Nanobody design against a DUF4440 domain-containing protein

The nanobody covers a short helix and neighbouring proline-containing loops on its target, a DUF4440 domain-containing protein from Hyphomonadaceae. This surface mixes nonpolar side chains with charged groups and exposed backbone. All structures and outcomes here are computed, not measured, with each effect drawn from a comparison of predicted interfaces.

Target sequence: MPDFSDIWDIEKQLWTGPAEEYDRLMAPHCVMVFPLPAGILKREKIIETVKLAPRWDHVEFDSETAVQSGEGTVTLAYVGRCLKDHDTYEAYCSSTYVKSDKGWQIVQHQQTPA

Starting nanobody: QVQLVETGGGLVQAGGSLRLSCAASGNIDSIEGMGWFRQAPGKQRELVAAIFSNGATKYADSVKGRFTISRDNTKGSVYLQMNSLKPEDTAVYYCAALNDWYFRSSDLYWGRGTQVTVSS

Folding the sequences together gives this model.
């Protein structure tokens, strides 16, 4: 069975890690869909947004599902449970990764708040 | 809604100093980070400095040691002290604020920008 642990590690880094990781971990053409008011963001606005944000302290994933489409595309689906100080957040999430010469890079992410 | 108003831009000779101010108004209680970006003609907009709600700061390598970001604790005001200015610092400087960050209903707000021109 394929081992997607590297991709799951990247997903966690995108929740908790610094903005510099986004520059490396996002494909050139990435789109993310967030709850309003953020809405639909493309690569440059995603990076600008993260540069002004403290990151989540902890994230846990539940109901993890990974589906491979061909040799170079993996879609993740999961329930994300996030904590920062006393704030909690839960969402049903999807992310799509493509394989490049730089490794796996995210091309799509979406959150549906629980 | 958050509104951001920049002041303090202008023309200065190389080696000089400027102080930029950014005043935030509106729903500012949830601002988790504020900072300054700059954009020179034909270039991508880049972060210059950021200050977070916990007081931590972050600087671009090109300005570290020359620029200082600070914040008024009782107001939504952020300042950028720019010393030892170089012609390469010439750009439109934009104030930005992030409300309710971390992939949850976050909103990124921008000011109109203020021109900084450093002559040699």
């Amino acid at each position: 069975m394929p081992d997607f642990s590297d991709i799951w590690d990247i997903e966690k880094q995108l929740w908790t890690g610094p903005a510099e990781e986004y520059d490396r971990l996002m494909a050139p053409h990435c789109v993310m869909v967030f709850p309003l008011p953020a809405g639909i963001l493309k690569r440059e606005k995603i990076i600008e947004t993260v540069k002004l944000a403290p990151r989540w302290d902890h994230v846990e994933f539940d109901s993890e599902t990974a589906v491979q489409s061909g040799e170079g595309t993996v879609t993740l689906a999961y329930v994300g449970r996030c904590l920062k100080d006393h704030d909690t957040y839960e969402a049903y999430c999807s992310s799509t990764y493509v394989k490049s010469d730089k490794g796996w890079q995210i091309v799509q992410h979406q959150q549906t708040p629980a | 809604q958050v509104q951001l108003v920049e002041t303090g831009g202008g023309l200065v000779q190389a080696g000089g100093s400027l102080r930029l101010s950014c005043a935030a108004s509106g729903n500012i209680d949830s601002i988790e980070g504020m900072g300054w970006f700059r954009q020179a003609p034909g270039k991508q907009r880049e972060l210059v400095a950021a200050i977070f709600s916990n007081g931590a700061t972050k600087y671009a390598d090109s300005v570290k040691g020359r620029f200082t970001i600070s914040r008024d604790n009782t107001k939504g005001s952020v300042y950028l002290q720019m010393n030892s200015l170089k012609p390469e610092d010439t750009a439109v400087y934009y104030c930005a604020a992030l409300n309710d960050w971390y992939f949850r209903s976050s909103d990124l707000y921008w000011g109109r920008g203020t021109q900084v021109t450093v002559s040699s």

Numbering is sequential along each chain, not by an antibody scheme. Initially, the binder's framework residues F37, L47 and W110 lie against the target helix at E48, K51 and L52, and binder R45 forms a salt bridge with target E48. CDR1 and CDR2 meet target P54, while CDR3 reaches from the helix to target P37, A38, K84 and Y89. Every candidate is made by editing the best design so far.

1. A97V/L108F enlarges two CDR3 residues: A97 grazes target L52, and L108 rests on target E48 and T49. The takeaway is that predicted binding deteriorates, so the starting design stays. The candidate has no reliable placement; crowding against the helix is possible, but neither edit can be singled out.

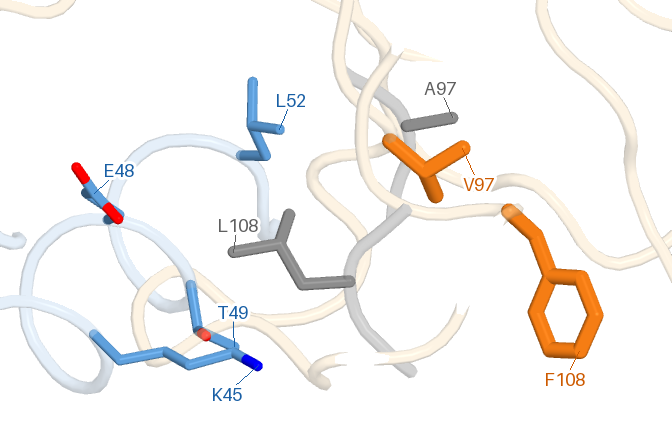
A97V/L108F overlaid on the earlier pose near target K45, E48, T49 and L52, with old side chains gray, new ones orange and target residues blue. Each close-up shows one of several predicted models, with close polar atoms joined by dashes; the text goes by what most predictions agree on, which may be fewer bonds.

2. Y102P replaces a CDR3 tyrosine that contacts target P54 and K84. My read is a probable loss in predicted affinity, and the edit is dropped. The binding geometry becomes uncertain. This version of the loop may need the aromatic ring, or may not accommodate proline's restricted backbone.

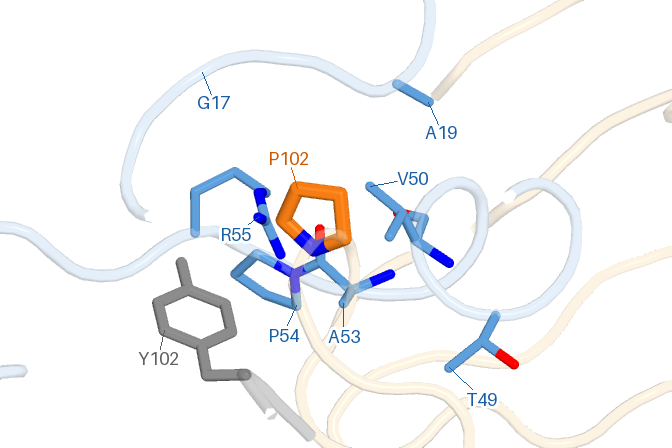
Y102P overlaid on the earlier pose near target T49, V50, A53, P54 and R55.

3. W101Y/Y102P/S105P combines that proline with edits at W101, which lies on target A53, and S105, which brushes target P35, L36 and P37. The verdict is reduced binding in the model, so the set is discarded. Without a dependable pose, I can say only that the added edits do not rescue Y102P here.

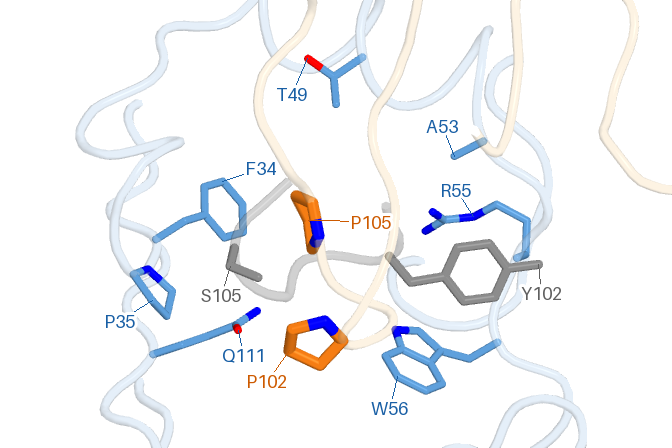
Y102P and S105P overlaid on the earlier pose near target F34, P35, A53, R55 and W56.

4. L98I/R104N alters L98, which sits against target T49, L52 and A53, and R104, which leans on target Y89. This form is predicted to grip the target less tightly and is set aside. Its contacts are unclear, though either moving the branch point at 98 or shortening 104 could loosen the packing.

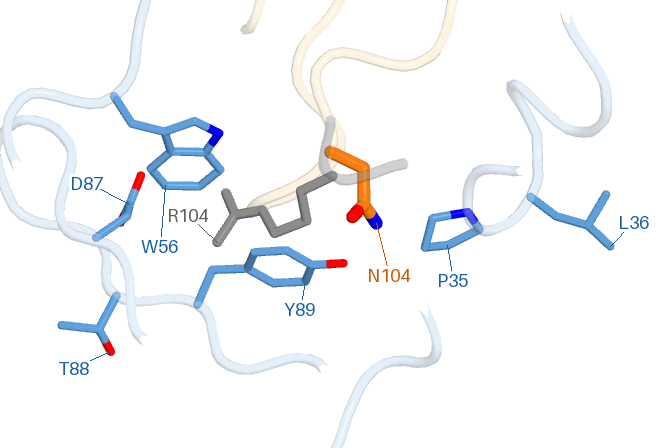
R104N with target P35, L36, W56, D87 and Y89.

5. G33S/L98F/S105D changes CDR1's G33, which just reaches target L52, along with L98 on the target helix and S105 beside target P35 to P37. The takeaway is that modelled binding deteriorates, leaving the starting design in place. No trustworthy pose emerges. A bulky ring at 98 or a charge beside a nonpolar loop could each be responsible.

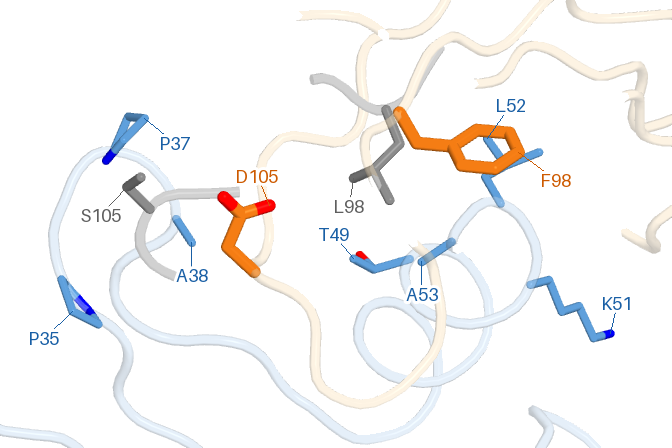
S105D and L98F overlaid on the earlier pose near target P35, P37, T49, L52 and A53.

6. G33S/F52Y/W101Y brings together the serine near target L52, a smaller aromatic where W101 meets target A53, and a hydroxyl on CDR2's F52, which covers target L52 to P54. I read this as a probable gain in predicted affinity, and it becomes the best design so far. S33 hydrogen-bonds to the backbone of target L52, Y52 rests on target P54, and Y101 contacts target P54, W56 and K84. The new bond and broader packing plausibly help, though this candidate cannot separate them.

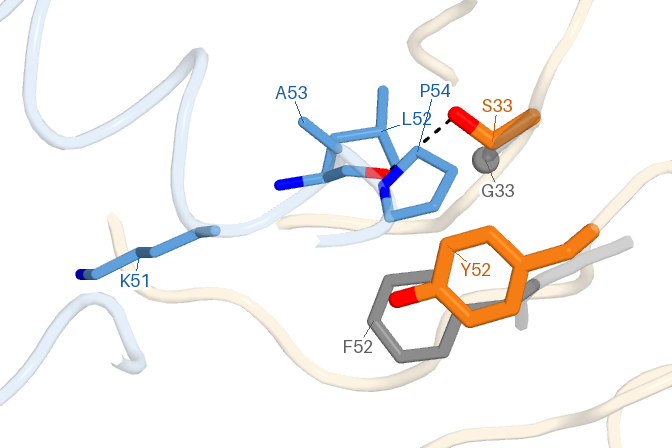
F52Y and G33S with target K51, L52, A53 and P54.

7. S33A/L108V removes the hydroxyl bonded to target L52 and shortens L108, now against target K45 and E48. The predicted verdict is reduced binding, and neither edit is kept. The complex is poorly defined. Alanine cannot make serine's side-chain bond, but valine's shorter reach may matter too.

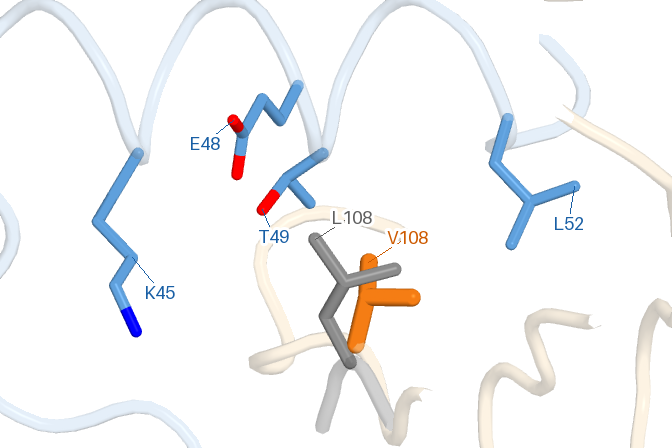
L108V with target K45, E48, T49 and L52.

8. E32K reverses the charge of a CDR1 residue that currently has no consistent target contact. The E32K form is expected to grip more tightly and is carried forward. K32 lies along target P54 and forms a salt bridge with target D87, so charge complementarity is the likely reason. Y101 also gains a hydrogen bond to target D87, Y102 reaches target F34 and F103 reaches target L14, while F37 loses target K51.

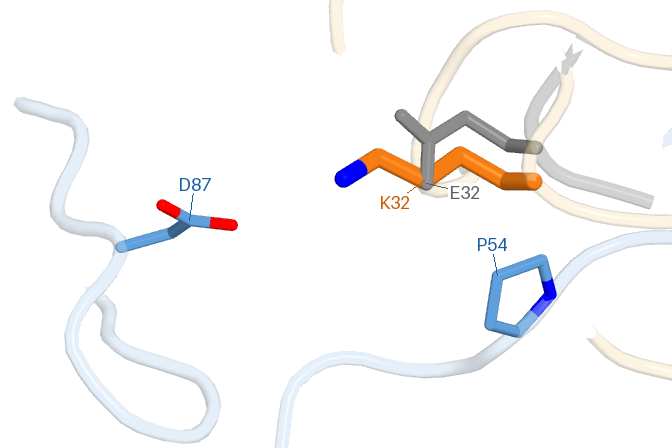
E32K with target P54 and D87.

9. S33F puts a large ring in place of the serine bonded to the backbone of target L52. The takeaway is that predicted binding deteriorates sharply, so serine stays. The binder cannot be placed with confidence. Phenylalanine lacks the hydroxyl and probably does not fit so close to the target's main chain.

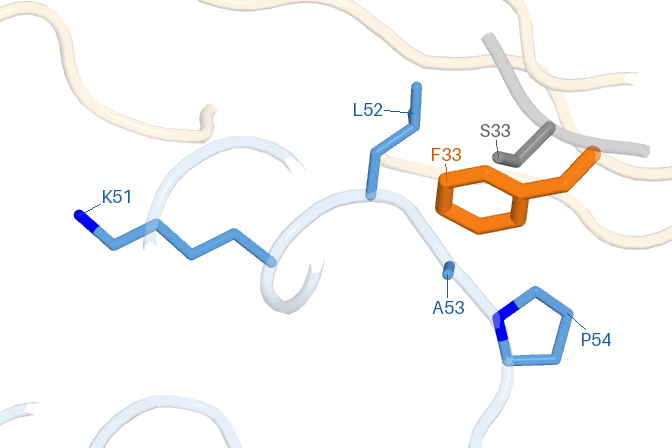
S33F with target K51, L52, A53 and P54.

10. A96F/F103V enlarges A96, which skims target L52, and shrinks F103, which now nestles among target L14, W15, M32, F34 and H109 and has a backbone hydrogen bond with target W56. My read is a large loss in predicted affinity, and both edits are dropped. There is no reliable geometry to inspect. Underfilling that hydrophobic pocket is an attractive explanation, but bulk at 96 could also contribute.

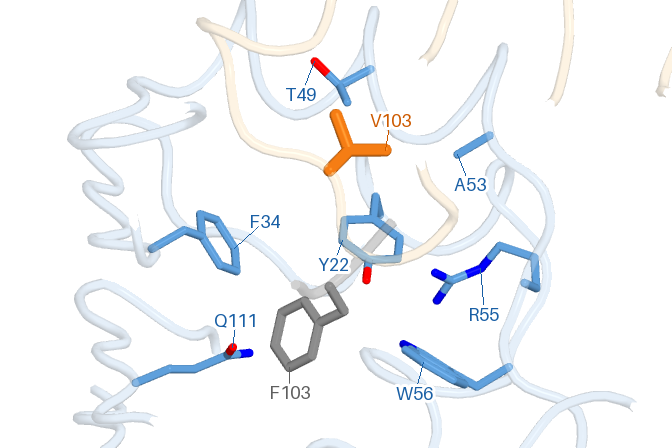
F103V overlaid on the earlier pose near target Y22, F34, R55, W56 and Q111.

11. Y102R replaces a ring that now contacts target Y22, F34, T49, V50 and A53, at a residue with a backbone hydrogen bond to target W56. The computed verdict is reduced binding, so the edit is not kept. R102 only grazes target Y89, the K32 salt bridge disappears, and K58 and L98 lose contacts with the target helix. A charged side chain probably suits this largely nonpolar patch poorly.

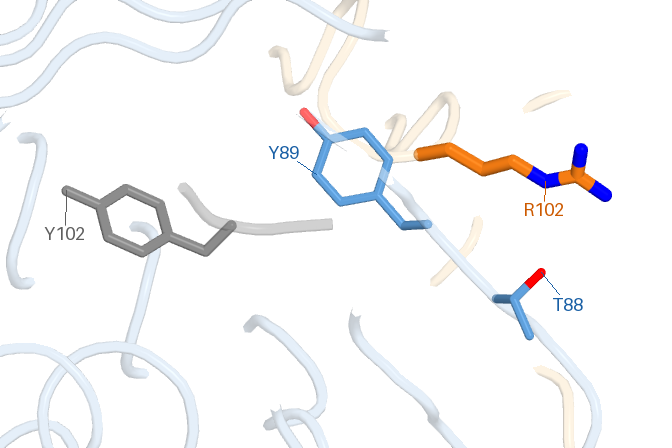
Y102R near target T88 and Y89, with the old binder overlaid on the new pose.

12. R104G/S105P removes an arginine lying on target W56 and Y89 and stiffens its neighbour, which touches target P35. This form is predicted to grip more tightly and becomes the best design so far. G104 makes only glancing contacts, while P105 sits against target P35 and Y89 and shares a main-chain hydrogen bond with target A38. Y102 loses target Y22, and its backbone bond shifts from target W56 to R55. Glycine may permit a turn that proline then holds, though their contributions are not separated.

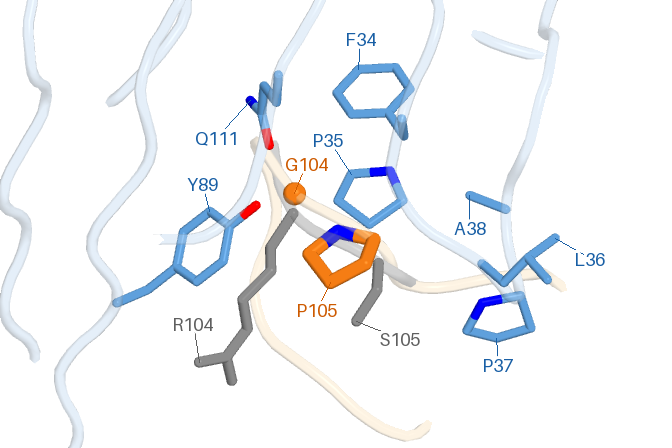
R104G/S105P with target F34, P35, A38, Y89 and Q111.

13. P105A/L108V trims both the proline on target P35 and Y89 and the leucine on target E48 and T49. The takeaway is that modelled binding deteriorates greatly, and the pair is rejected. No convincing pose is found. Lost packing or a looser loop could explain it, but L108V appears in both this loss and candidate 7, so I cannot blame alanine alone.

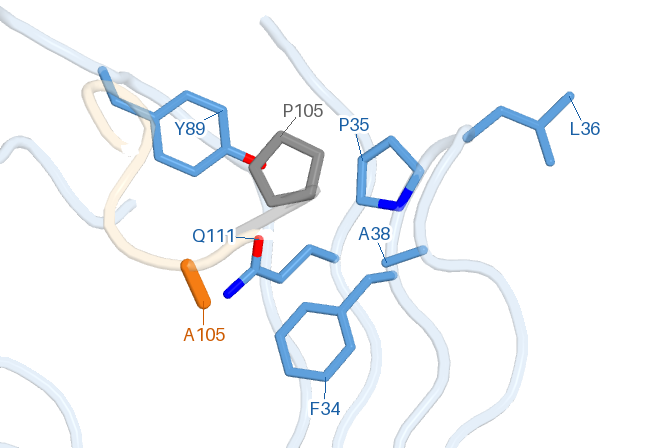
P105A overlaid on the earlier pose near target F34, P35, A38 and Y89.

14. F103Y adds a hydroxyl to the ring surrounded by target L14, W15, M32, F34 and H109. I read a probable loss in predicted affinity, so phenylalanine stays. Y103 keeps those contacts and even hydrogen-bonds to target H109, but Y102 loses its contact with target A53 and its main-chain bond with target P54. The new bond may not repay the cost of burying a polar group and disturbing the neighbouring residue.

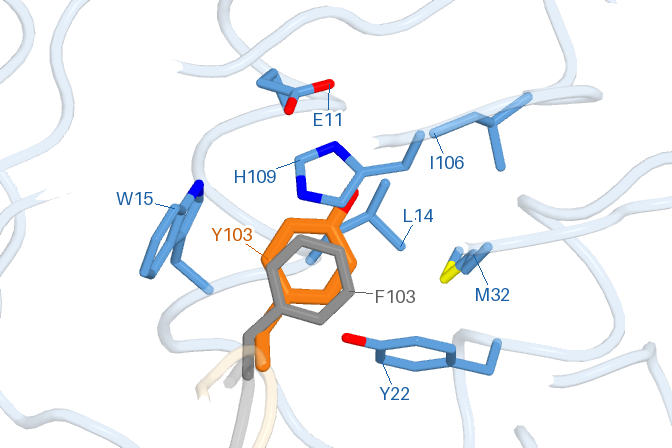
F103Y with target L14, W15, Y22, M32 and H109.

15. Y101W restores the original tryptophan where tyrosine contacts target P54, W56 and K84 and hydrogen-bonds to target D87. The verdict is greatly reduced binding in the prediction, and tyrosine is retained. W101 merely brushes target W56, and L98 and Y102 lose contacts too. This single edit suggests that tyrosine's size and hydroxyl help seat the present loop.

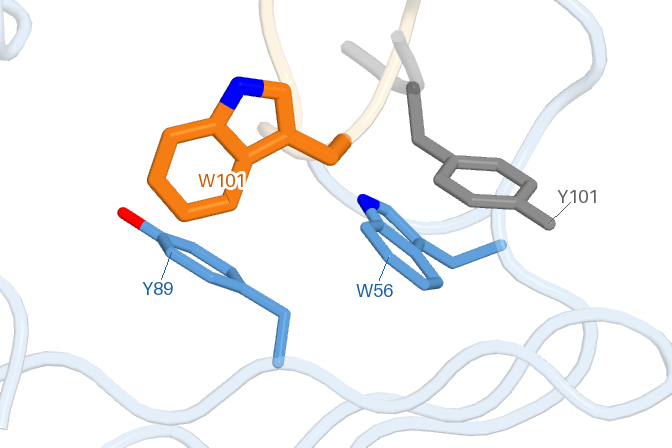
Y101W near target W56 and Y89, with the old binder overlaid on the new pose.

16. N54S/D100G changes CDR2's N54, which has no persistent target contact, and CDR3's D100, which lightly touches target A53 and P54. This form is expected to grip more tightly, and both edits are kept. S54 still has no steady partner and G100 only skims target P54, so direct contacts do not explain the gain. Y102 picks up target Y22 and I46 while losing target A53, which may reflect a loop adjustment.

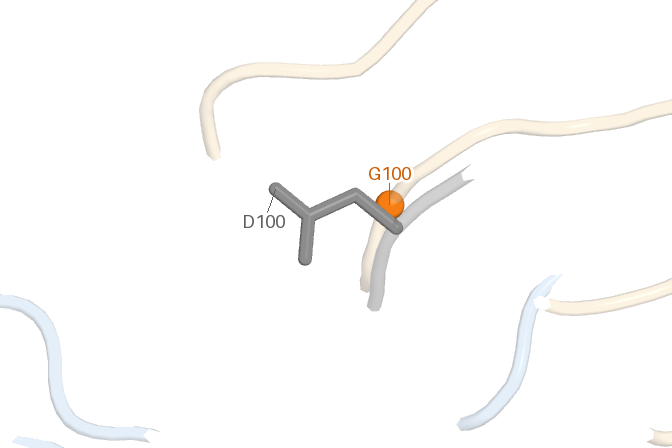
D100G, with no target residue close enough to be drawn.

17. G35I adds a branched side chain at a CDR1 glycine in marginal contact with target L52. The takeaway is that predicted binding deteriorates severely, so glycine stays. I35 touches target L52 only faintly, and although F103 gains target Y22, S33 loses its hydrogen bond, K32 leaves target P54 and F37 leaves target E48. The added bulk probably disturbs how this face settles on the helix.

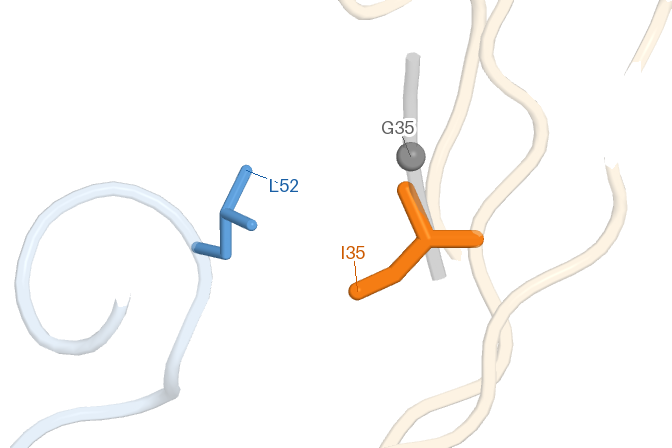
G35I with target L52.

18. P105R exchanges the proline against target P35 and Y89 for a long, charged side chain. My read is a probable loss in modelled affinity, and proline is retained. R105 only brushes target P35, L36, Y89 and P113, and a new hydrogen bond from binder Q44 to target E44 does not compensate. Proline's compact ring seems to suit the two target rings better.

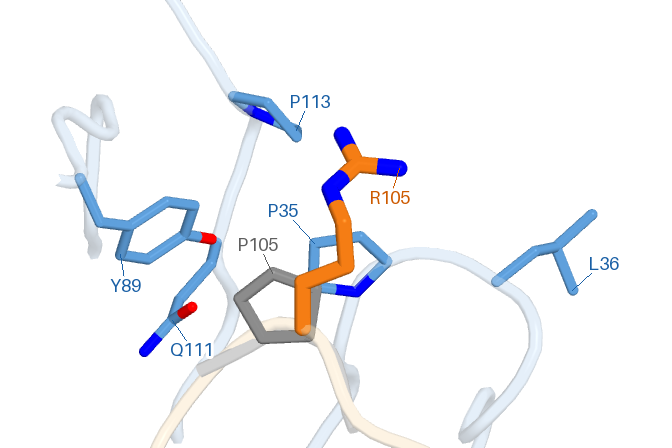
P105R with target P35, L36, Y89, Q111 and P113.

19. Y102P is tried again, with the tyrosine now touching target Y22, F34, L41, I46, T49 and V50 and making backbone hydrogen bonds with target P54 and R55. The verdict is greatly improved binding in the prediction, and the edit is kept. P102 fits against target T49, V50, A53 and R55, with a backbone bond to target W56. S33 gains target A53, A50 gains target L52 and F103 adds a backbone bond with target Q111, while K32, K58 and L98 give up contacts. Since the same edit lost ground in candidate 2, the intervening changes, perhaps the glycines at 100 and 104, probably allow a loop shape that proline can stabilize.

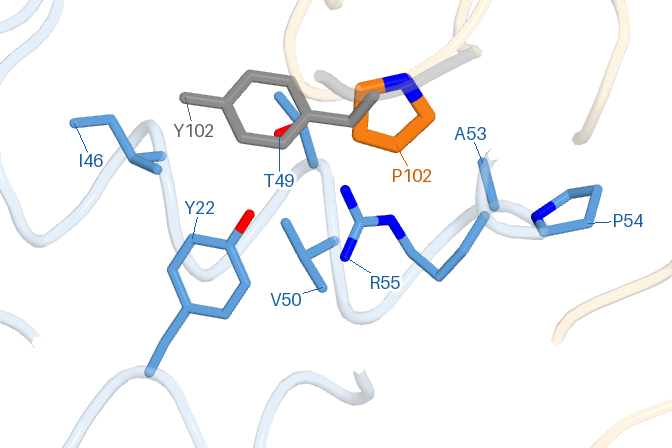
Y102P with target Y22, I46, T49, V50, A53, P54 and R55.

Candidate 19 is the overall best, carrying E32K/G33S/F52Y/N54S/D100G/W101Y/Y102P/R104G/S105P. Its interface is confidently modelled, and its predicted binding is far better than the starting design's.

Final nanobody: QVQLVETGGGLVQAGGSLRLSCAASGNIDSIKSMGWFRQAPGKQRELVAAIYSSGATKYADSVKGRFTISRDNTKGSVYLQMNSLKPEDTAVYYCAALNGYPFGPSDLYWGRGTQVTVSS

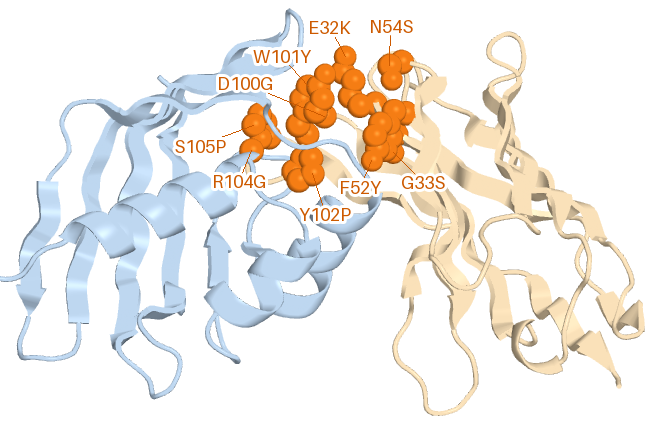
The whole final complex, with the target pale blue, the binder pale orange and side chains that differ from the start as orange spheres.

Against this target, the predictions favor an interface centred on CDR3. They prefer tyrosine at 101 to reach target D87, phenylalanine at 103 for the hydrophobic pocket around target W15 and F34, and proline at 105 against target P35 and Y89. Proline at 102 is favored only in the remodelled binder, which has glycines at 100 and 104. In CDR1, they favor a positive charge at 32 for target D87, a small hydrogen-bond donor at 33 for the backbone of target L52, and glycine at 35. Binder F37, L47, L98, L108 and W110 provide nonpolar cover for the target helix, with R45 paired to target E48. The changes to avoid, in these predictions, are bulk at 33 or 35, tryptophan at 101, arginine at 102 or 105, and a hydroxyl on the ring at 103.